Biochemist: A phenylalanine sits on a strand of this target, with several binder side chains gathered around it. The target is a SPOR domain-containing protein from Eubacteriales, possibly just one domain of it.

Its sequence is MPGSKVTDDGYVRGYYFKIPKDASDRRLTQININGGDYHVFGIRLGDSVEQAAEKLKQRGYKRTKSMEDIYREGIHRTRFQKELVIIDLQTEMNSQIIKGISVLTDYP

The starting design, an 87-residue minibinder, is SFFDGLFDEDATLEDYREFRREMIQGFAQVMYLIHDGQRDEARRLLREFRREYRRVRRKVRRFVRRHGIREPFDFEERLDELRDALR

Backbone model:
């Protein structure tokens, strides 16, 4: 089973996969922030997508797409990308208030 | 299906990476549902991912060979691990 770890407060989860499949250790590939005072580049839960976009653009991230989440009903994703790092800002449909942040690290 | 149209003859490496990212996000969501105790929802989502992967499996394998991807992500192994966790 792919690995996951969660902070003691339950608000931050990391997800780990073997890359390549015969690796001795799993690599952290995704972090989800769903509560608390955690932040990414000064972006926190409760910020608007517009506020977050300005901070991410200042750090060289480009907005690549926004879409309804394929596998979580009622969740909208606004995606920003710089090289192999992806940041999804998650809101309820028809809301601009960030309820979750995902950081994904891709690989070649 | 959100994978429809991927991996045709003009598919790019970025198309493959996007597919891989979405599969990994889906696996993470299945794991979240398992850990949250929503095993029926996890099974339903996993069945959808297995079905979607089967539709594109030959194209994914062909793309990996054609582009010489040395250490491809093993989607089938991850799907099997999640299935076993849900038994």
């Amino acid at each position: 089973m792919p690995g996951s770890k969660v902070t003691d407060d339950g608000y931050v989860r990391g997800y780990y996969f073997k890359i390549p499949k015969d690796a001795s250790d799993r690599r952290l590939t995704q972090i989800n922030i769903n509560g608390g005072d955690y932040h990414v580049f000064g972006i926190r839960l409760g910020d608007s997508v517009e506020q977050a976009a300005e901070k991410l653009k200042q750090r060289g991230y480009k907005r690549t797409k926004s879409m309804e989440d394929i596998y979580r009903e009622g969740i909208h994703r606004t995606r920003f990308q710089k090289e192999l790092v992806i940041i999804d800002l998650q809101t309820e449909m028809n809301s601009q208030i960030i309820k979750g942040i995902s950081v994904l690290t891709d690989y070649p | 299906s959100f994978f429809d149209g991927l991996f045709d003859e003009d598919a790019t490496l970025e198309d493959y990476r996007e597919f891989r990212r979405e599969m990994i996000q889906g696996f993470a969501q299945v794991m979240y549902l398992i850990h949250d105790g929503q095993r029926d929802e996890a099974r339903r989502l996993l069945r959808e991912f297995r079905r979607e992967y089967r539709r594109v499996r030959r194209k994914v394998r062909r793309f990996v060979r054609r582009h010489g991807i040395r250490e491809p992500f093993d989607f089938e192994e991850r799907l099997d691990e999640l299935r076993d966790a849900l038994r």

How do the two meet?

Structural biologist: Binder helix 1 lies across the target's strands, from that phenylalanine, F17, to a charged patch around R77, R79 and D106. A binder loop and helix 3 reach the target's N-terminal region. Every structure and outcome here is a computer model's estimate, with no experiment behind it. Each candidate is compared with the reference, the best design so far.

Biochemist: Is the Y32F candidate predicted to bind more strongly or more weakly than the reference?

Structural biologist: Neither, about on par, so the reference stays. Binder Y32, in helix 1, rests against target R13, while phenylalanine only grazes target Y15. Small gains and losses elsewhere may cancel, and the hydroxyl seems dispensable.

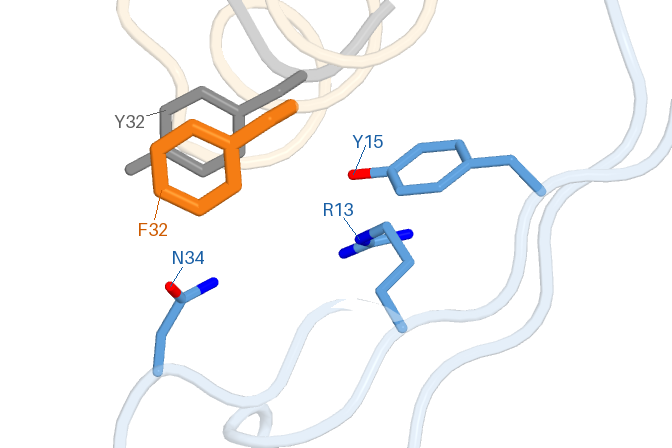
Y32F is shown with target R13 and Y15, with the old side chain gray, the new one orange and target residues blue. In every panel, a dashed line is a polar contact in that particular model; the text goes by what most predictions agree on, which may be fewer bonds.

Biochemist: Is H35L likely to harm binding?

Structural biologist: Yes, likely very harmful. Binder H35, further along helix 1, hydrogen-bonds to target S4. Leucine's side chain cannot, which may be why the candidate has no reliable predicted placement.

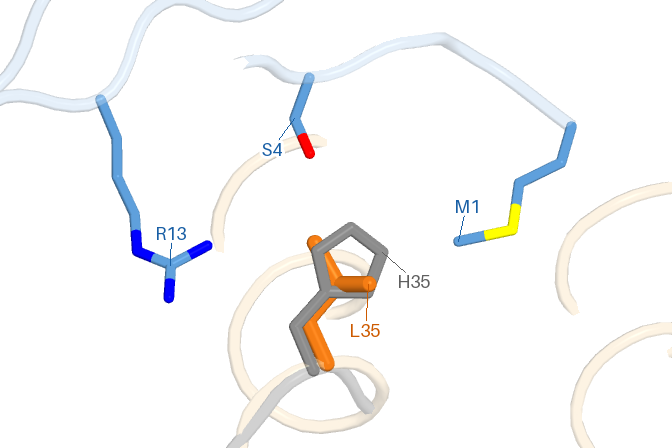
H35L is laid onto the reference pose near target M1, S4 and R13.

Biochemist: After A28V, does predicted binding go down?

Structural biologist: No, it goes up, and this becomes the reference. Binder A28, in helix 1, touches only target Y15. Valine keeps that contact and reaches F17 and Q30 too, so its extra methyl groups probably fill spare room beside the aromatic rings.

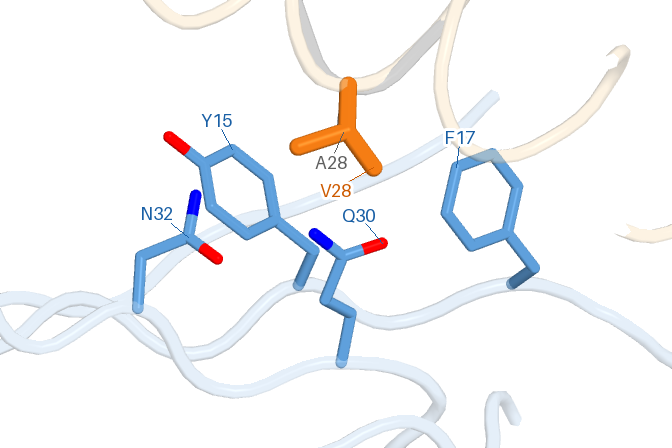
A28V is shown with target Y15, F17 and Q30.

Biochemist: Does Q25L outperform the reference in predicted binding?

Structural biologist: No, it badly underperforms. Binder Q25, in helix 1, hydrogen-bonds to target R77, R79 and D88 and lies against L104. An amide can both donate and accept hydrogen bonds. Leucine presumably leaves those charged groups unsatisfied, and no dependable complex emerges.

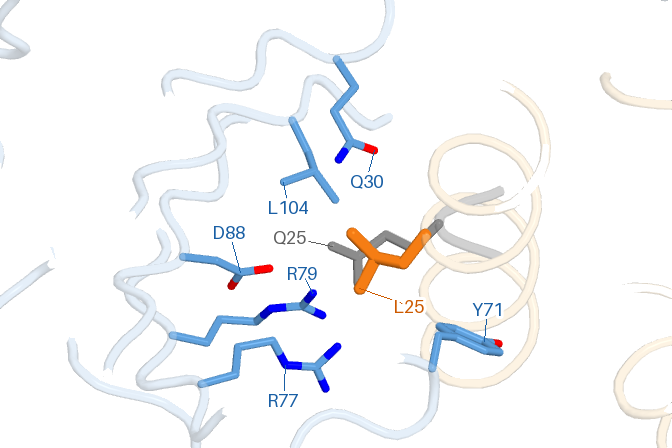
Q25L is laid onto the reference pose near target R77, R79, D88 and L104.

Biochemist: Is F27R a stronger or weaker binder in the predictions?

Structural biologist: Much weaker, with no convincing fit. Binder F27, in helix 1, leans on target F17. Arginine replaces a flat, nonpolar ring with a flexible, charged chain, probably a poor match for this hydrophobic patch.

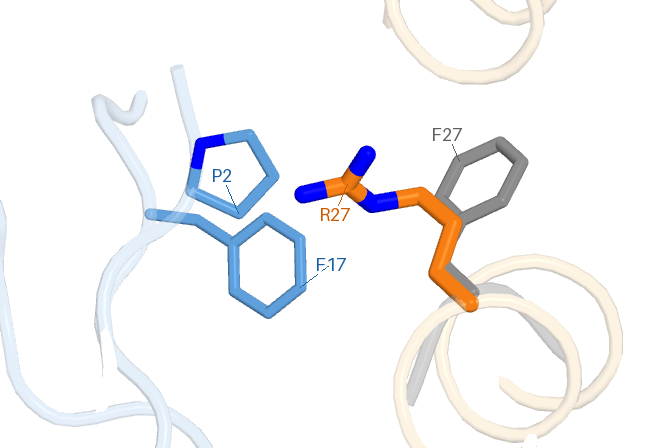
F27R is laid onto the reference pose near target P2 and F17.

Biochemist: Is E22Q expected to hurt binding?

Structural biologist: Yes, severely. Binder E22, in helix 1, forms salt bridges with target R77 and R79, plus a backbone hydrogen bond to Y71. Glutamine has nearly the same shape but no charge. The placement becomes uncertain, suggesting that the charge itself matters.

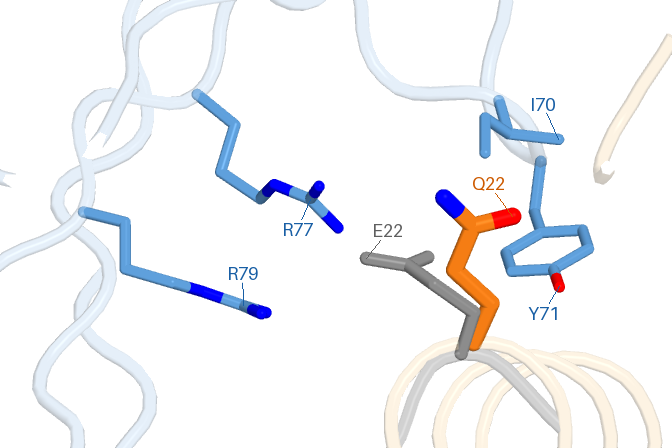
E22Q is laid onto the reference pose near target Y71, R77 and R79.

Biochemist: Does modelled binding drop with F73L?

Structural biologist: Yes, steeply. Binder F73, in the loop before helix 3, nestles against target F17 and I19. Leucine is also hydrophobic, but lacks the broad ring that may be needed to span them. The model cannot settle on an arrangement.

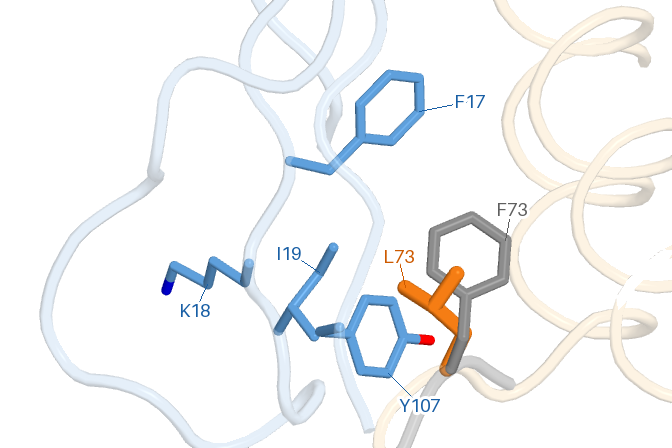
F73L is laid onto the reference pose near target F17 and I19.

Biochemist: Does a candidate with R21G, Q29L and E77M beat the reference in predicted binding?

Structural biologist: No, it falls far short and has no trustworthy pose. In helix 1, binder R21 contacts target I86 and pairs with D106, despite the like charge of R79 nearby, while binder Q29 rests on target Y71 and R72. Binder E77, in helix 3, pairs with target K21. The swaps remove salt bridges and put a flexible glycine in a helix, but none can be blamed individually.

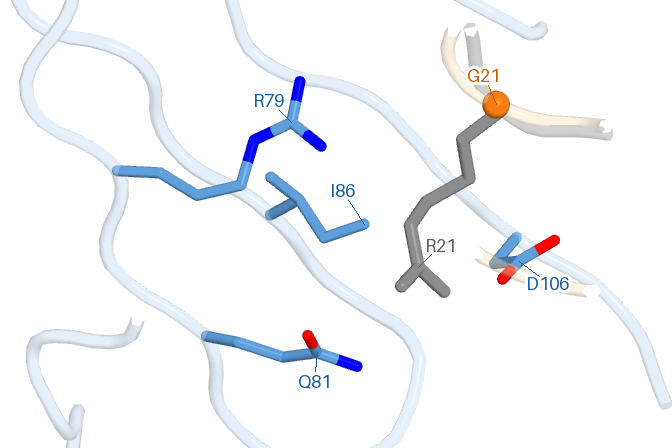
R21G is laid onto the reference pose near target R79, I86 and D106.

Biochemist: Is R78V predicted to be stronger or weaker?

Structural biologist: Far weaker, and its position on the target is unresolved. In this reference, binder R78 reaches from helix 3 to hydrogen-bond with the backbone of target K18. Valine cannot make that bond, which may be costly in this setting.

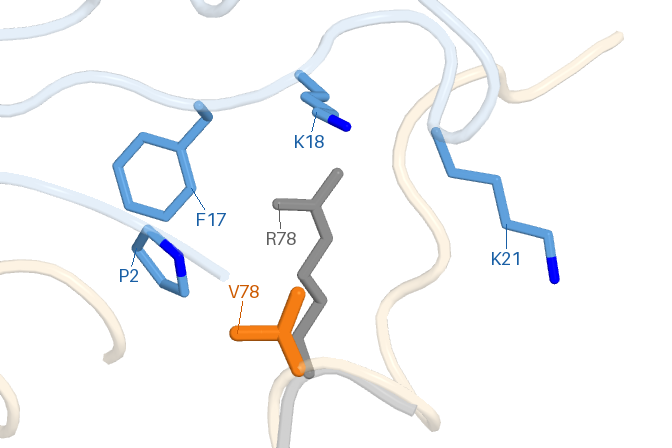
R78V is laid onto the reference pose near target F17 and K18.

Biochemist: Is Q29E likely to damage binding?

Structural biologist: Yes, greatly. Binder Q29 lies against target Y71 and R72. A glutamate might seem suited to the arginine, yet no credible complex is predicted. Perhaps a charge is unwelcome against the tyrosine, but the contacts do not settle it.

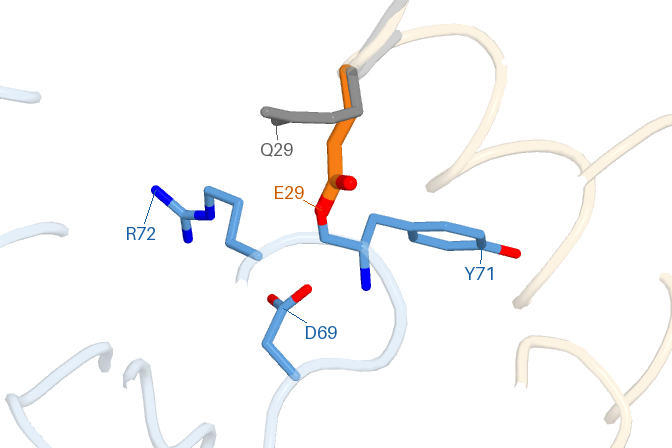
Q29E is laid onto the reference pose near target D69, Y71 and R72.

Biochemist: With Q29W, does predicted binding fall?

Structural biologist: Yes, sharply. Tryptophan could in principle stack on target Y71 or R72, but it gives no secure placement. Together with the glutamate result, that suggests this spot suits a neutral, polar side chain of moderate size.

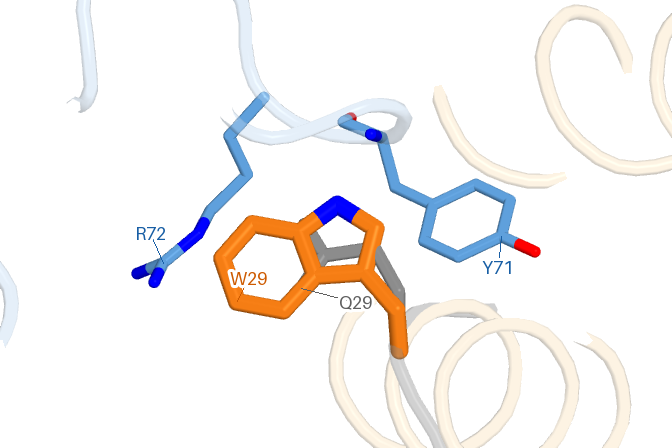
Q29W is laid onto the reference pose near target Y71 and R72.

Biochemist: Is L45F expected to outperform the reference?

Structural biologist: No, it does much worse, with no clear docking. Binder L45, in helix 2, only brushes target Y71, so that contact explains little. A larger ring might disturb the packing between the binder's own helices.

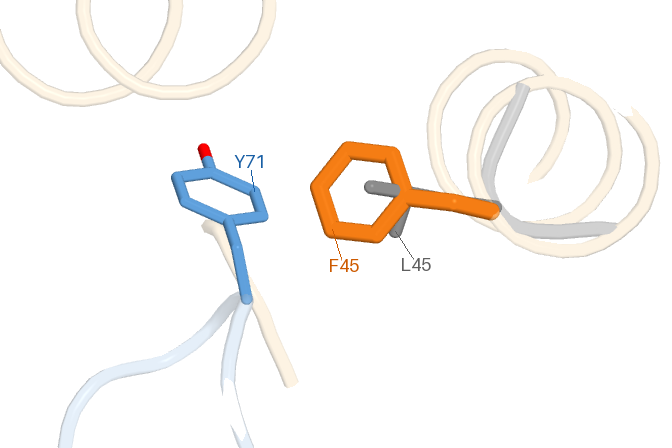
L45F is laid onto the reference pose near target Y71.

Biochemist: Do R21S, E22D and H35Y together make a stronger or weaker predicted binder?

Structural biologist: A far weaker one, whose pose is unreliable. All are in helix 1. Serine cannot keep the salt bridge to target D106, aspartate has less reach toward R77 and R79, and tyrosine adds bulk where histidine meets S4 and R13. Any of these could contribute.

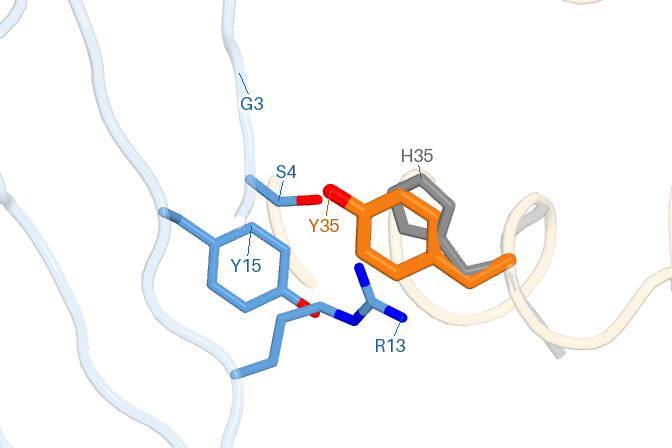
H35Y is laid onto the reference pose near target S4, R13 and Y15.

Biochemist: Is E22K likely to be harmful?

Structural biologist: Yes, a large loss is predicted, and the complex is ill-defined. Lysine would bring a positive charge to target R77 and R79, where binder E22 forms salt bridges. As with glutamine, the simplest reading is that this position needs a negative charge.

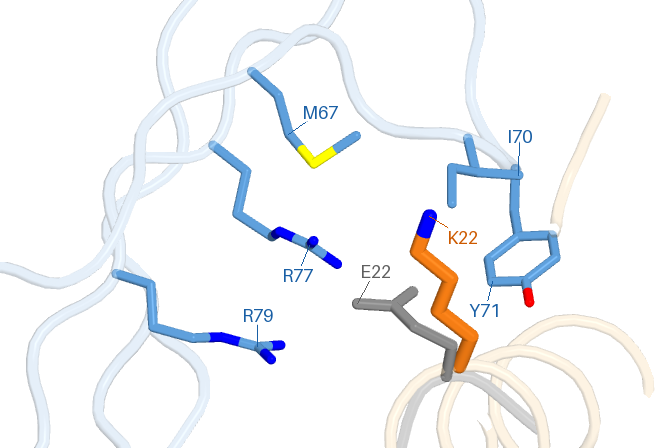
E22K is laid onto the reference pose near target Y71, R77 and R79.

Biochemist: Does computed binding decline after F49Y?

Structural biologist: Yes, dramatically, leaving no firm placement. Binder F49, in helix 2, makes only glancing contact with target Y71. The added hydroxyl might be hard to accommodate in nonpolar surroundings, but the contacts offer no clear explanation.

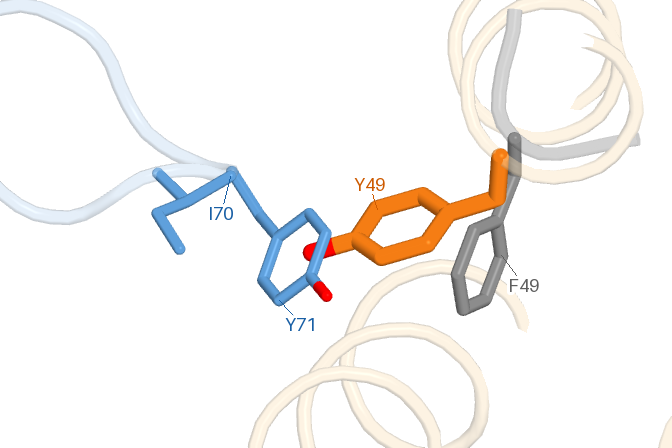
F49Y is laid onto the reference pose near target I70 and Y71.

Biochemist: Does M31Q do better than the reference in the predictions?

Structural biologist: Yes, it outperforms and becomes the reference, keeping A28V. Binder M31, in helix 1, contacts target P2, G3 and Y15, whereas glutamine contacts M1 and Y15. In helix 3, binder E81 leaves target M1 and gains a salt bridge with R26, though binder R78 also comes close to that positive charge. The gain may come from this rearrangement as much as from the amide itself.

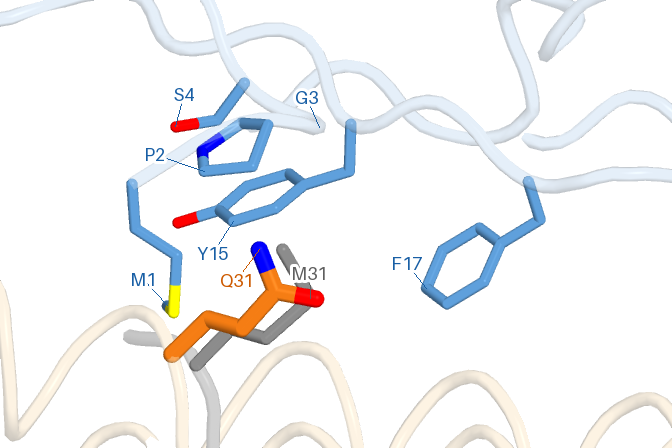
M31Q is shown with target M1, P2, G3 and Y15.

Biochemist: Is E71R predicted to bind more or less strongly?

Structural biologist: Neither, about the same, so it is not kept. Binder E71, in the loop before helix 3, sits against the like charge of target D22. Arginine turns that into a salt bridge, touches P20 and retains the backbone hydrogen bond with K21. But binder D74 loses its salt bridge to target K21, which may offset the benefit.

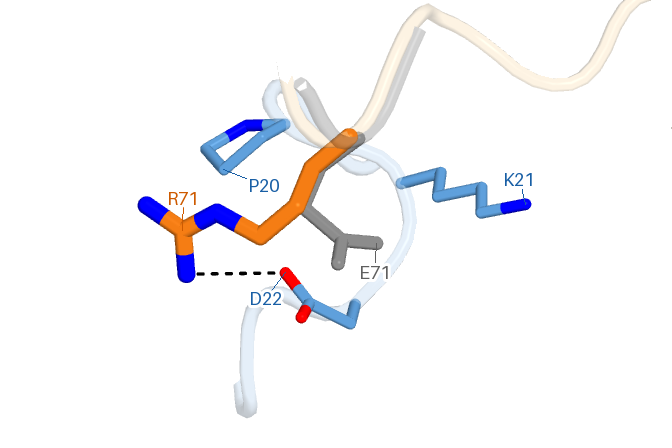
E71R is shown with target P20, K21 and D22.

Biochemist: Are F7L, E71R and R78V together likely to harm binding?

Structural biologist: No, they are likely beneficial, and all pass into the new reference. Binder position 7, in the opening loop, has no consistent target contact with either residue. Binder R71 touches target P20 and hydrogen-bonds to the backbone of K21, this time without pairing with D22. Binder V78 keeps arginine's contact with target F17 while removing the positive charge near R26. Binder Q31 and E81 also gain contact with target P2, and binder H35 regains its bond to S4.

R78V alone fares very badly on the earlier reference, where arginine bonds to target K18. That bond is already absent after M31Q, which may make valine easier to accept. Still, no single swap can claim the gain.

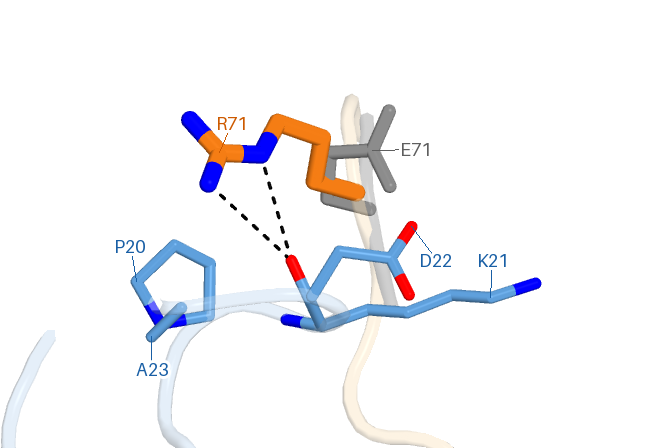
E71R is shown with target P20, K21, D22 and A23.

Biochemist: With Q25N, V28A and A85L, does predicted binding go down?

Structural biologist: Yes, it goes down, so the reference stands. The shorter binder N25 meets target Q30 and Y71 instead of bonding to R77, R79 and D88. Binder A28 keeps target Y15 but loses F17 and Q30, and position 85, in helix 3, touches target M1 either way. Binder H35 switches its hydrogen bond from target S4 to R13. The losses at 25 and 28 fit the earlier results, though their shares cannot be separated.

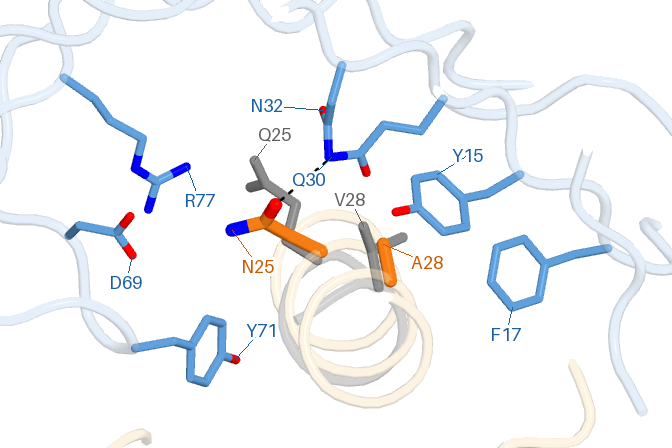
Q25N and V28A are shown with target Y15, F17, Q30, Y71 and R77.

Biochemist: Which design is best overall?

Structural biologist: The one carrying F7L, A28V, M31Q, E71R and R78V. It is predicted to bind far better than the start, with a confidently modelled interface.

Its sequence is SFFDGLLDEDATLEDYREFRREMIQGFVQVQYLIHDGQRDEARRLLREFRREYRRVRRKVRRFVRRHGIRRPFDFEEVLDELRDALR

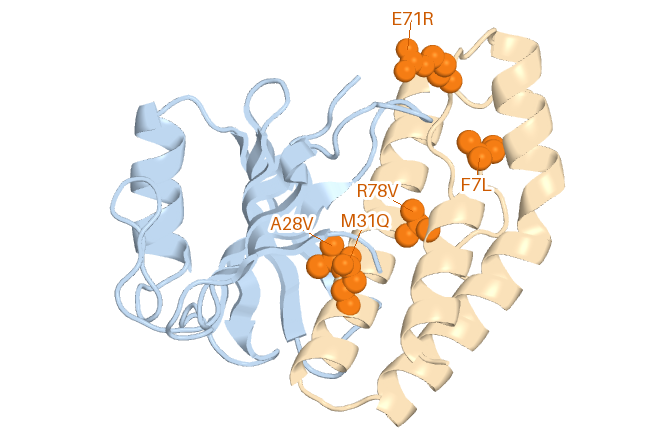
The final complex has the target in pale blue, the binder in pale orange and side chains differing from the start as orange spheres.

Biochemist: So what does this target want from a binder?

Structural biologist: The predictions favor nonpolar cover around target F17 and Y15, with binder phenylalanines at 27 and 73 and valine at 28. At target R77, R79 and D88, they favor glutamate at binder 22 and glutamine's reach and hydrogen bonding at 25. Binder R20 and R21 pair with target D106, though neither is tested alone. The predictions also prefer glutamine at binder 29 and 31, and histidine at 35 near target S4. Arginine at binder 71 and valine at 78 are favored only in combination, alongside F7L and after M31Q.

They disfavor losing the negative charge at binder 22, putting leucine at the polar positions 25 or 35, replacing the rings at 27 or 73 with arginine or leucine respectively, and adding charge or bulk at 29. Enlarging binder 45 or 49 also fares poorly, even though both hardly touch the target.